Side-chain replacements in a minibinder against a YlxP-like protein

The surface covered by the binder is a stretch of β-strands and an adjoining helical segment on a YlxP-like protein from Acidobacteriaceae. It mixes hydrophobic side chains with charged ones, many of them acidic. The 93-residue binder meets it mainly through its third helix, with some help from the fourth.

Target sequence: MPIATLTLELAIEHAQSLKDRRQVVRSLKDKLRHGFNISVAELDEAVVWNRATLGIAAISGSPAYLAGQLREVEEAARRLAAGLGAEIVDSFLESDVVLDALDAEPDAQTE

Starting binder: MSLEERAREILRELLVEAGEFDPEEAERFVREGLPLMSDEQTLYQLRRAPFEARRAYSQQGRPPTADLLRKLAEGEALQAELVARIRARRAAQ

Backbone model:
Amino acid sequence: MPIATLTLELAIEHAQSLKDRRQVVRSLKDKLRHGFNISVAELDEAVVWNRATLGIAAISGSPAYLAGQLREVEEAARRLAAGLGAEIVDSFLESDVVLDALDAEPDAQTE
Amino acid sequence: MSLEERAREILRELLVEAGEFDPEEAERFVREGLPLMSDEQTLYQLRRAPFEARRAYSQQGRPPTADLLRKLAEGEALQAELVARIRARRAAQ
């Protein structure tokens, strides 16, 4: 049963409180769940209120579909975060198909 | 140094920076665990450890040090070399 995960690191530089952070994180999680058939959870034990970690999981019978879906989720998360005044500053996609996608990245240098 | 030796050195350092192992645990992992892994499993560790190290700094409110950035750059080069090895092996099969 293929399962893939995506971990996102958020910077919420405008946040001045845990309340500000909570509003951004909850909104982003809700929007992602609405737009995609995924599970989303907050993973961090954050010491600072201007950072957050989201974990995302998806399951499918197709590994290639999973990698594509989670890349779409990441792209959406970047746009949604920007609309909330936040930024995705790091990400990690875990899947066997991700290795194949990394094999394809050499073409990105031929602009 | 061999790709394996370079992977051991990078992972030992990054897994400690990530907070996953203390130095003794990291040394045991790279000496005893890593040699049992396939190239694909090693690549997974080389992709994961840098991310977790960056995350540990971020979650503590600490900017990456120059030393961490150098280790990350070395790790990226090693990832590219390992990907090339895997591609060559698969093409030969």
């Amino acid at each position: 049963m293929p399962i893939a995960t995506l971990t996102l690191e958020l910077a919420i530089e405008h946040a001045q409180s845990l309340k500000d952070r909570r509003q951004v994180v909850r909104s982003l999680k809700d929007k992602l769940r609405h737009g995609f058939n995924i599970s989303v959870a907050e993973l961090d034990e954050a010491v600072v209120w201007n950072r957050a970690t989201l974990g995302i999981a998806a399951i499918s019978g197709s590994p290639a579909y999973l990698a594509g879906q989670l890349r779409e989720v990441e792209e959406a998360a970047r746009r949604l975060a920007a609309g909330l005044g936040a930024e995705i500053v790091d990400s990690f996609l875990e899947s066997d198909v991700v290795l194949d996608a990394l094999d394809a990245e050499p073409d990105a240098q031929t602009e | 140094m061999s790709l394996e030796e370079r992977a051991r050195e990078i992972l030992r350092e990054l897994l400690v920076e990530a907070g996953e192992f203390d130095p003794e645990e990291a040394e045991r992992f790279v000496r005893e665990g890593l040699p049992l892994m396939s190239d694909e499993q090693t690549l997974y560790q080389l992709r994961r450890a840098p991310f977790e190290a960056r995350r540990a700094y971020s979650q503590q409110g600490r900017p990456p040090t120059a030393d961490l950035l150098r280790k990350l750059a070395e790790g990226e080069a090693l990832q590219a070399e390992l990907v090339a090895r895997i591609r060559a092996r698969r093409a030969a099969q």

All structures here are computer models, and the effects on binding are predictions drawn from those models, not measurements. Each variant is made from, and compared with, the best design so far, called the incumbent.

1. The first variant has tryptophan in place of binder Arg48, which rests on target Phe92, and leucine in place of Gln59, which hydrogen-bonds to target Glu9 and Thr53. It is predicted to bind much more weakly. No reliable bound arrangement emerges. Leucine cannot make glutamine's hydrogen bonds, but either replacement could be responsible.

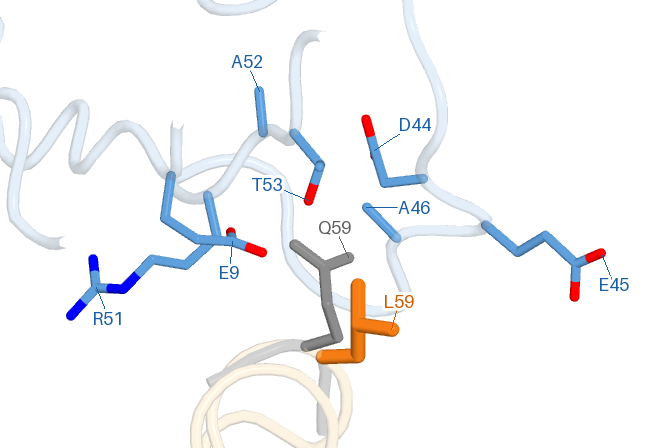
Leucine in place of binder Gln59, overlaid on the incumbent's complex near target Glu9 and Thr53, with the old side chain gray, the new one orange and target residues blue. Only one of the repeated predictions is pictured each time, with dashes for its possible hydrogen bonds; the text counts only contacts that most of the models share.

2. Glutamate in place of binder Arg48, the neighbor of target Phe92, accompanies alanine in place of Ser58, which hydrogen-bonds to target Arg51. Much weaker binding is predicted, and the binder cannot be placed with confidence. Negative charge near an acidic surface and the loss of serine's hydroxyl are both plausible causes.

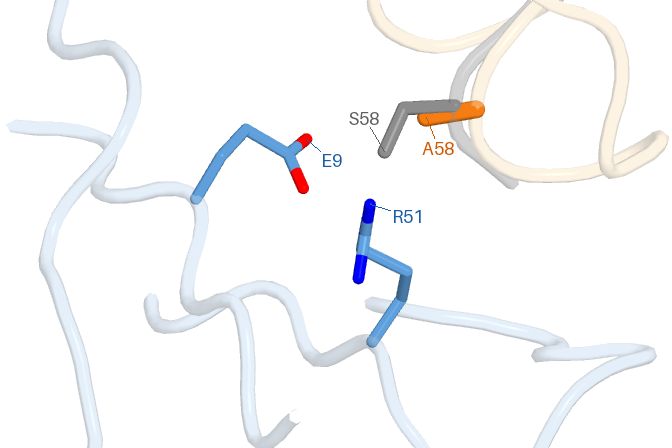
Alanine in place of binder Ser58, overlaid on the incumbent's complex beside target Glu9 and Arg51.

3. Histidine in place of binder Phe51 alters a ring that lies across the strands, touching target Thr7, Glu9, Asp90, Ser91 and Phe92. This replacement alone is predicted to make binding far weaker. The modelled complex becomes uncertain, suggesting that a smaller, more polar ring covers this patch poorly.

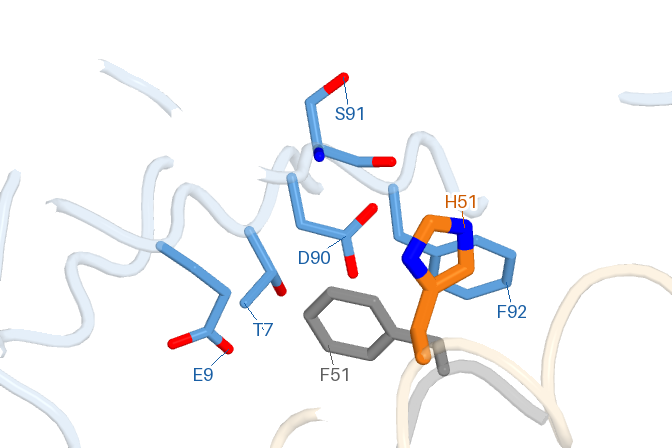
Histidine in place of binder Phe51, with target Thr7, Glu9, Asp90, Ser91 and Phe92.

4. Histidine in place of binder Phe51, over the strands, now comes with glutamine in place of Arg47, which leans on target Phe92. The pair is predicted to bind much more weakly, with no dependable geometry. Histidine does as much alone, so little is learned about the glutamine.

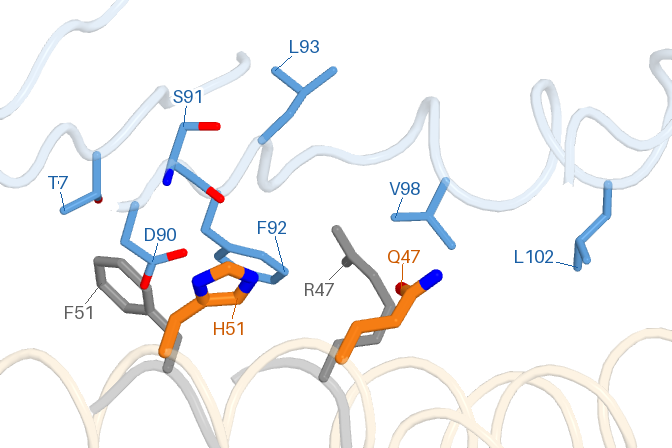
Histidine and glutamine in place of binder Phe51 and Arg47, around target Asp90, Phe92 and Val98.

5. This variant carries arginine in place of binder Tyr44, which touches target Phe92 and Glu94 and hydrogen-bonds to the latter. It is predicted to bind more tightly and becomes the incumbent. Arg44 forms salt bridges with target Glu94 and Asp96 and reaches Leu99. Elsewhere, binder Ser58 meets target Glu9, and binder Arg90 hydrogen-bonds to the target backbone at Leu99. A long, positive side chain probably suits the two carboxylates better than neutral tyrosine does.

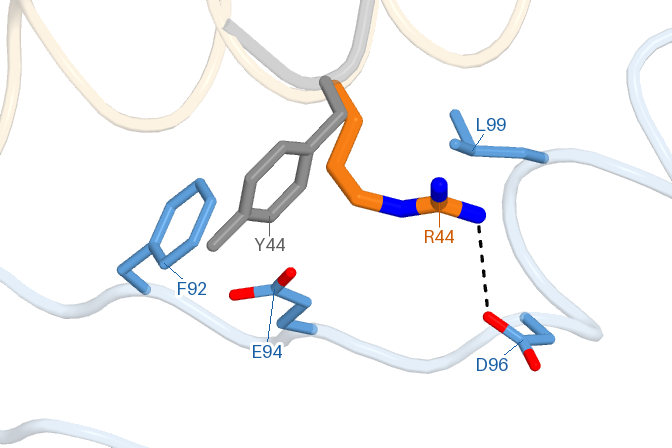
Arginine in place of binder Tyr44, with target Phe92, Glu94, Asp96 and Leu99.

6. Alanine in place of binder Arg44, the partner of target Glu94 and Asp96, is combined with valine in place of Phe51, which covers target Thr7 and Asp90 through Phe92. The prediction is for far weaker binding, and no convincing complex forms. Both side chains shrink, so lost charge pairing and lost packing may each contribute.

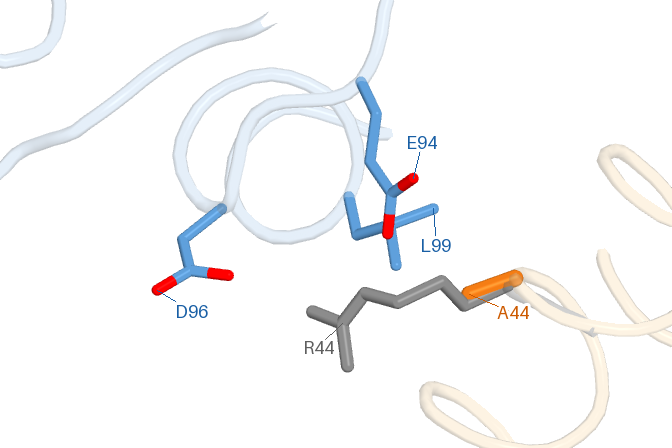
Alanine in place of binder Arg44, overlaid on the incumbent's complex near target Glu94, Asp96 and Leu99.

7. Proline in place of binder Phe21, a loop residue with no lasting target contact, joins phenylalanine in place of Leu43, which touches target Leu99 and Leu102. The variant is predicted to bind more tightly, and both replacements are kept. Phe43 meets the same leucines, while binder Glu40 gains contact with target Leu99 and binder Arg47 with target Val98. The larger ring may fit this hydrophobic helical face more fully, although Pro21, still off the interface, could act through the fold.

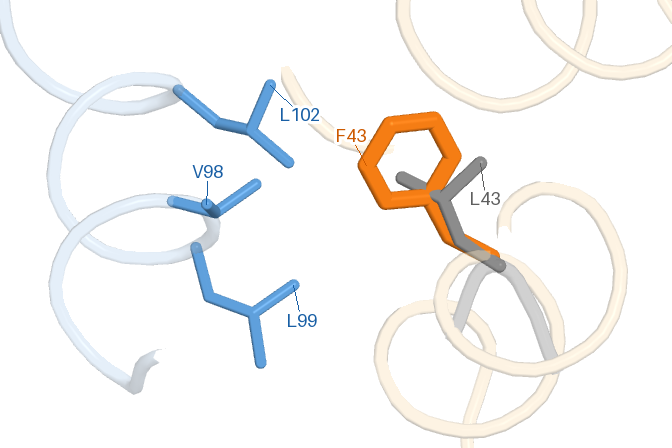
Phenylalanine in place of binder Leu43, with target Val98, Leu99 and Leu102.

8. Leucine in place of binder Phe43, which contacts target Leu99 and Leu102, is paired with glutamine in place of Arg47, which touches target Phe92 and Val98 and hydrogen-bonds to the Leu93 backbone. Predicted binding is weaker. Of those target partners, Leu43 keeps only Leu99 and Gln47 only Phe92, and binder Glu40 loses target Leu99. The smaller side chains apparently leave the target's helix less well covered.

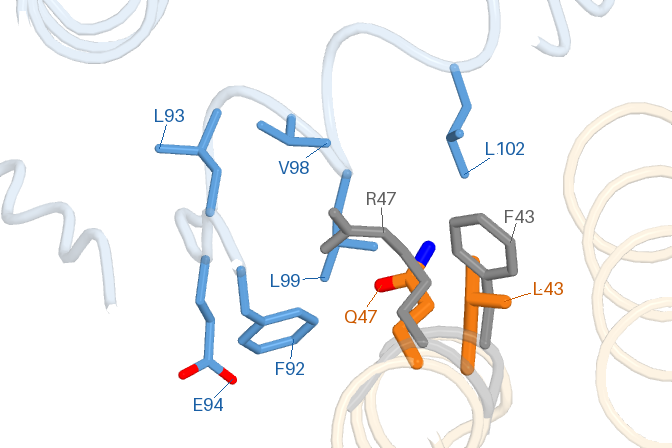
Leucine and glutamine in place of binder Phe43 and Arg47, among target Phe92, Leu93, Val98, Leu99 and Leu102.

9. The next replacements are aspartate in place of binder Ser58, hydrogen-bonded to target Glu9 and Arg51, and histidine in place of Gln59, hydrogen-bonded to target Glu9 and Thr53. Together they are predicted to bind much more weakly. Asp58 forms a salt bridge with target Arg51 but leaves Glu9, while His59 keeps the bond to Glu9 and loses Thr53. Binder Phe51 and Arg55 also engage target Glu9, yet these gains seem not to offset a disrupted network and a new negative charge nearby.

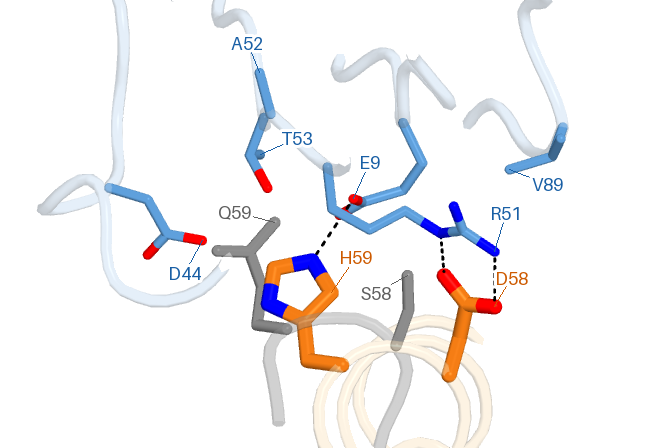
Aspartate and histidine in place of binder Ser58 and Gln59, with target Glu9, Arg51 and Thr53.

10. Tryptophan in place of binder Arg48 is now tested alone, where the arginine touches target Phe92 and forms a salt bridge with Glu94. The variant is predicted to bind far more weakly and has no well-defined position on the target. Since neither tryptophan nor, in a paired replacement, glutamate is tolerated, the site probably favors a flexible, positive side chain.

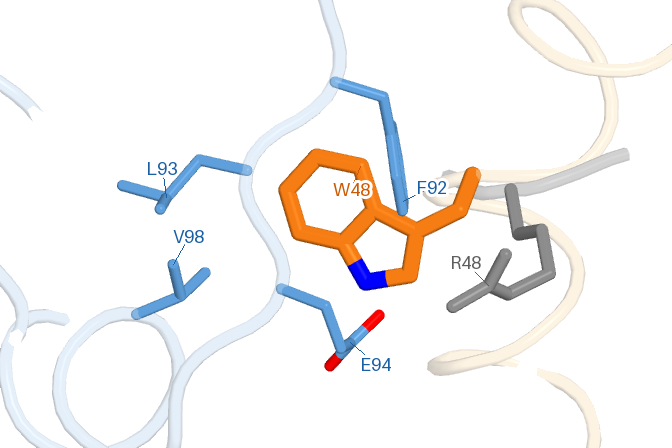
Tryptophan in place of binder Arg48, overlaid on the incumbent's complex near target Phe92 and Glu94.

11. Valine in place of binder Glu40, which rests on target Leu99, comes with glutamine in place of Ser58, bonded to target Glu9 and Arg51. Binding is predicted to be much weaker. Val40 retains its contact, but Gln58 only grazes the target, and the binder shifts. Glutamine may be too long to reproduce serine's hydrogen bonds, though an effect of valine cannot be excluded.

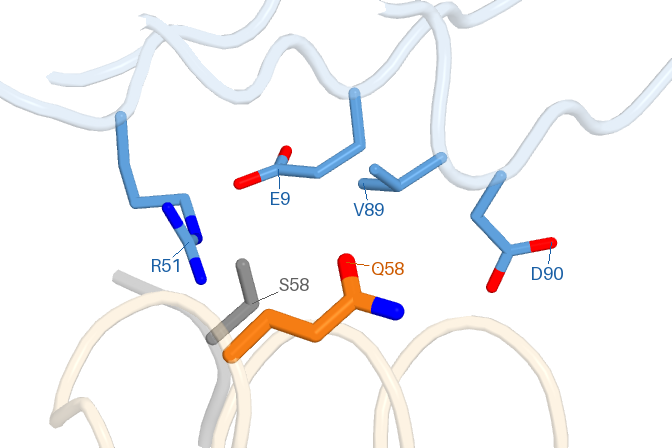
Glutamine in place of binder Ser58, near target Glu9, Arg51, Val89 and Asp90.

12. Tyrosine in place of binder Arg44, salt-bridged to target Glu94 and Asp96, accompanies histidine in place of Arg47, which contacts target Phe92, Val98 and the Leu93 backbone. This combination is predicted to bind far more weakly. His47 preserves those contacts, whereas Tyr44 offers only a hydrogen bond to the target backbone at Asp96. The lost salt bridges are a likely cause, consistent with variant 5, but histidine also removes positive charge.

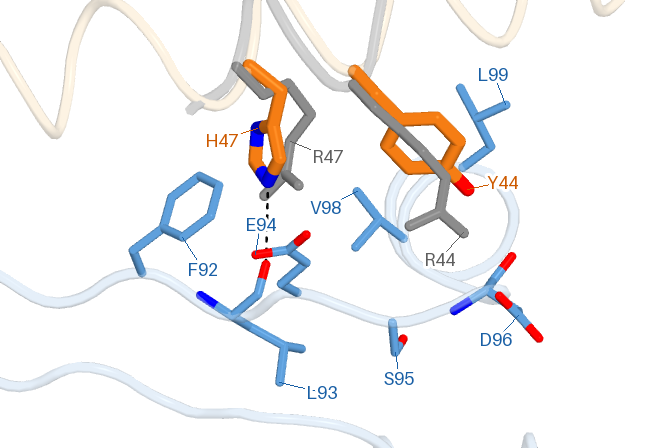
Tyrosine and histidine in place of binder Arg44 and Arg47, with target Phe92, Leu93, Glu94, Asp96 and Val98.

13. The binder's fourth helix receives methionine in place of Arg87, which brushes target Leu102 and Pro106, and glutamate in place of Arg90, salt-bridged to target Asp103. The variant is predicted to bind more weakly. Neither new residue holds a contact, and the binder moves. Losing two positive charges and adding a negative one presumably disfavors this acidic stretch of the target.

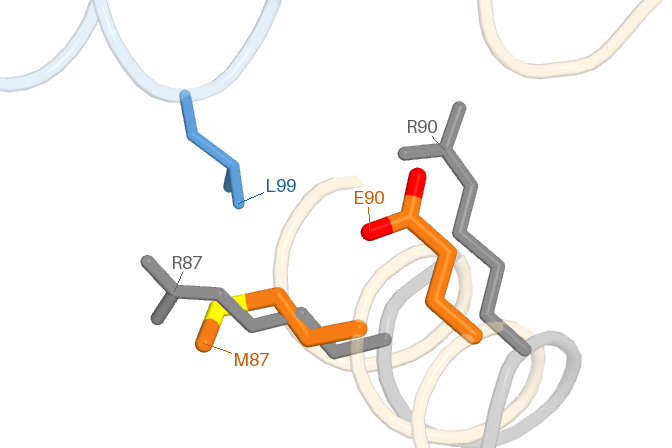
Methionine and glutamate in place of binder Arg87 and Arg90, with the old binder overlaid on the new arrangement near target Leu99.

14. Phenylalanine in place of binder Leu3, off the interface in the first helix, is joined by asparagine in place of Gly61, a loop residue that just reaches target Val48. Tighter binding is predicted, and both pass into the incumbent. Asn61 hydrogen-bonds to target Asn50, and binder Ser58 gains a backbone hydrogen bond with target Arg51. The amide plausibly secures this edge of the interface, although Phe3, which makes no lasting contact, may help indirectly.

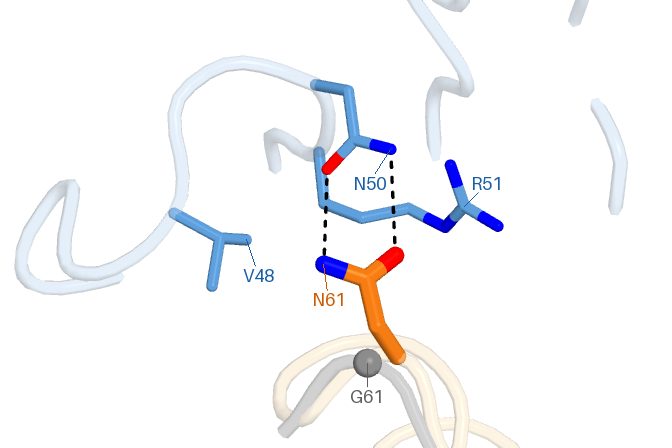
Asparagine in place of binder Gly61, with target Val48, Asn50 and Arg51.

15. Lysine in place of binder Arg47, which meets target Phe92, Leu93 and Val98, is combined with methionine in place of Phe51, over target Thr7 and Asp90 through Phe92. The variant is predicted to bind much more weakly, without a trustworthy placement. Charge and hydrophobicity are retained, so the flat shape of one or both original side chains may matter.

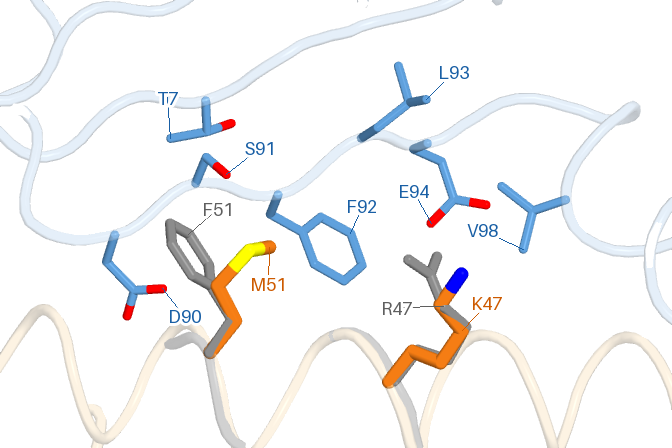
Lysine and methionine in place of binder Arg47 and Phe51, overlaid on the incumbent's complex around target Asp90, Phe92 and Val98.

16. Histidine in place of binder Phe51 is tried on the present incumbent, where the ring covers target Thr7, Asp90, Ser91 and Phe92. Predicted binding is again far weaker. His51 hydrogen-bonds to target Asp90 and touches Glu9 and Phe92, but loses Thr7 and Ser91. Binder Ser58 and Gln59 lose their hydrogen bonds to target Glu9, while binder Arg48, Arg55 and Asn61 gain polar contacts. These additions apparently cannot substitute for phenylalanine's broad packing.

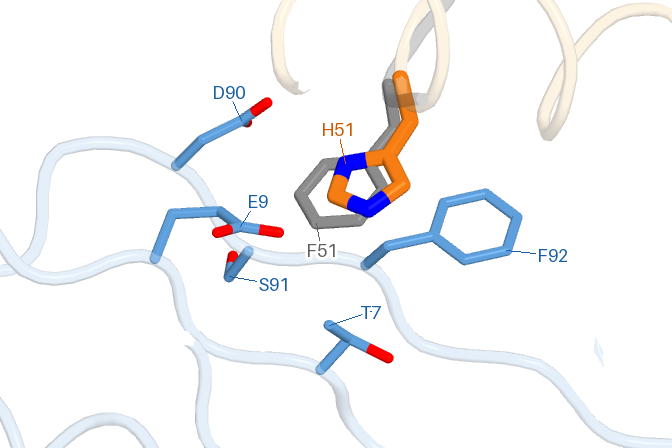
Histidine in place of binder Phe51, among target Thr7, Glu9, Asp90, Ser91 and Phe92.

The best design overall is variant 14, which carries Phe3, Pro21, Phe43, Arg44 and Asn61. It has a confidently modelled interface and is predicted to bind much more tightly than the starting binder.

Final binder: MSFEERAREILRELLVEAGEPDPEEAERFVREGLPLMSDEQTFRQLRRAPFEARRAYSQQNRPPTADLLRKLAEGEALQAELVARIRARRAAQ

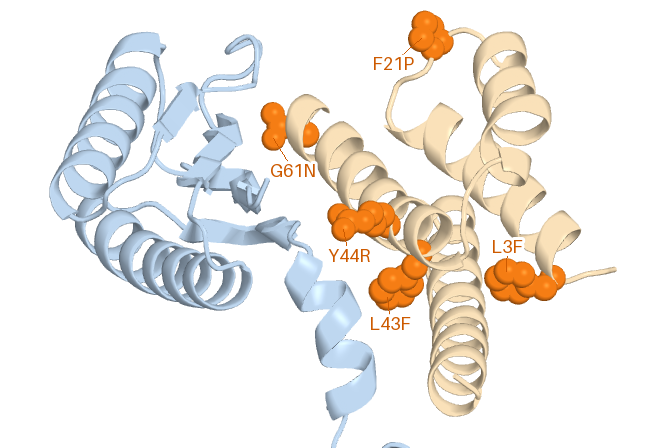
The final complex, with the target pale blue, the binder pale orange and side chains that differ from the start as orange spheres.

The predictions favor hydrophobic packing bordered by positive charge. Binder position 51 is best served by phenylalanine lying across the target's strands; histidine is unfavorable alone, as are valine and methionine in paired replacements. Phenylalanine also appears to suit binder position 43, which joins Val83 and Ile86 against target Leu102.

Arginine is favored at binder position 44, facing target Glu94 and Asp96, and at 48, beside target Phe92. Paired replacements support it less directly at binder position 47 and at 87 and 90, along the target's acidic tail. Binder Arg54 pairs with target Asp90 but remains untested. At the other end, neutral polar side chains appear to fit best: binder Ser58, Gln59 and Asn61 hydrogen-bond among target Glu9, Asn50, Arg51 and Thr53. The predictions argue against removing arginines or adding negative charge along the interface, placing tryptophan at binder position 48, enlarging Ser58, and trading the packing of Phe51 for polar contacts.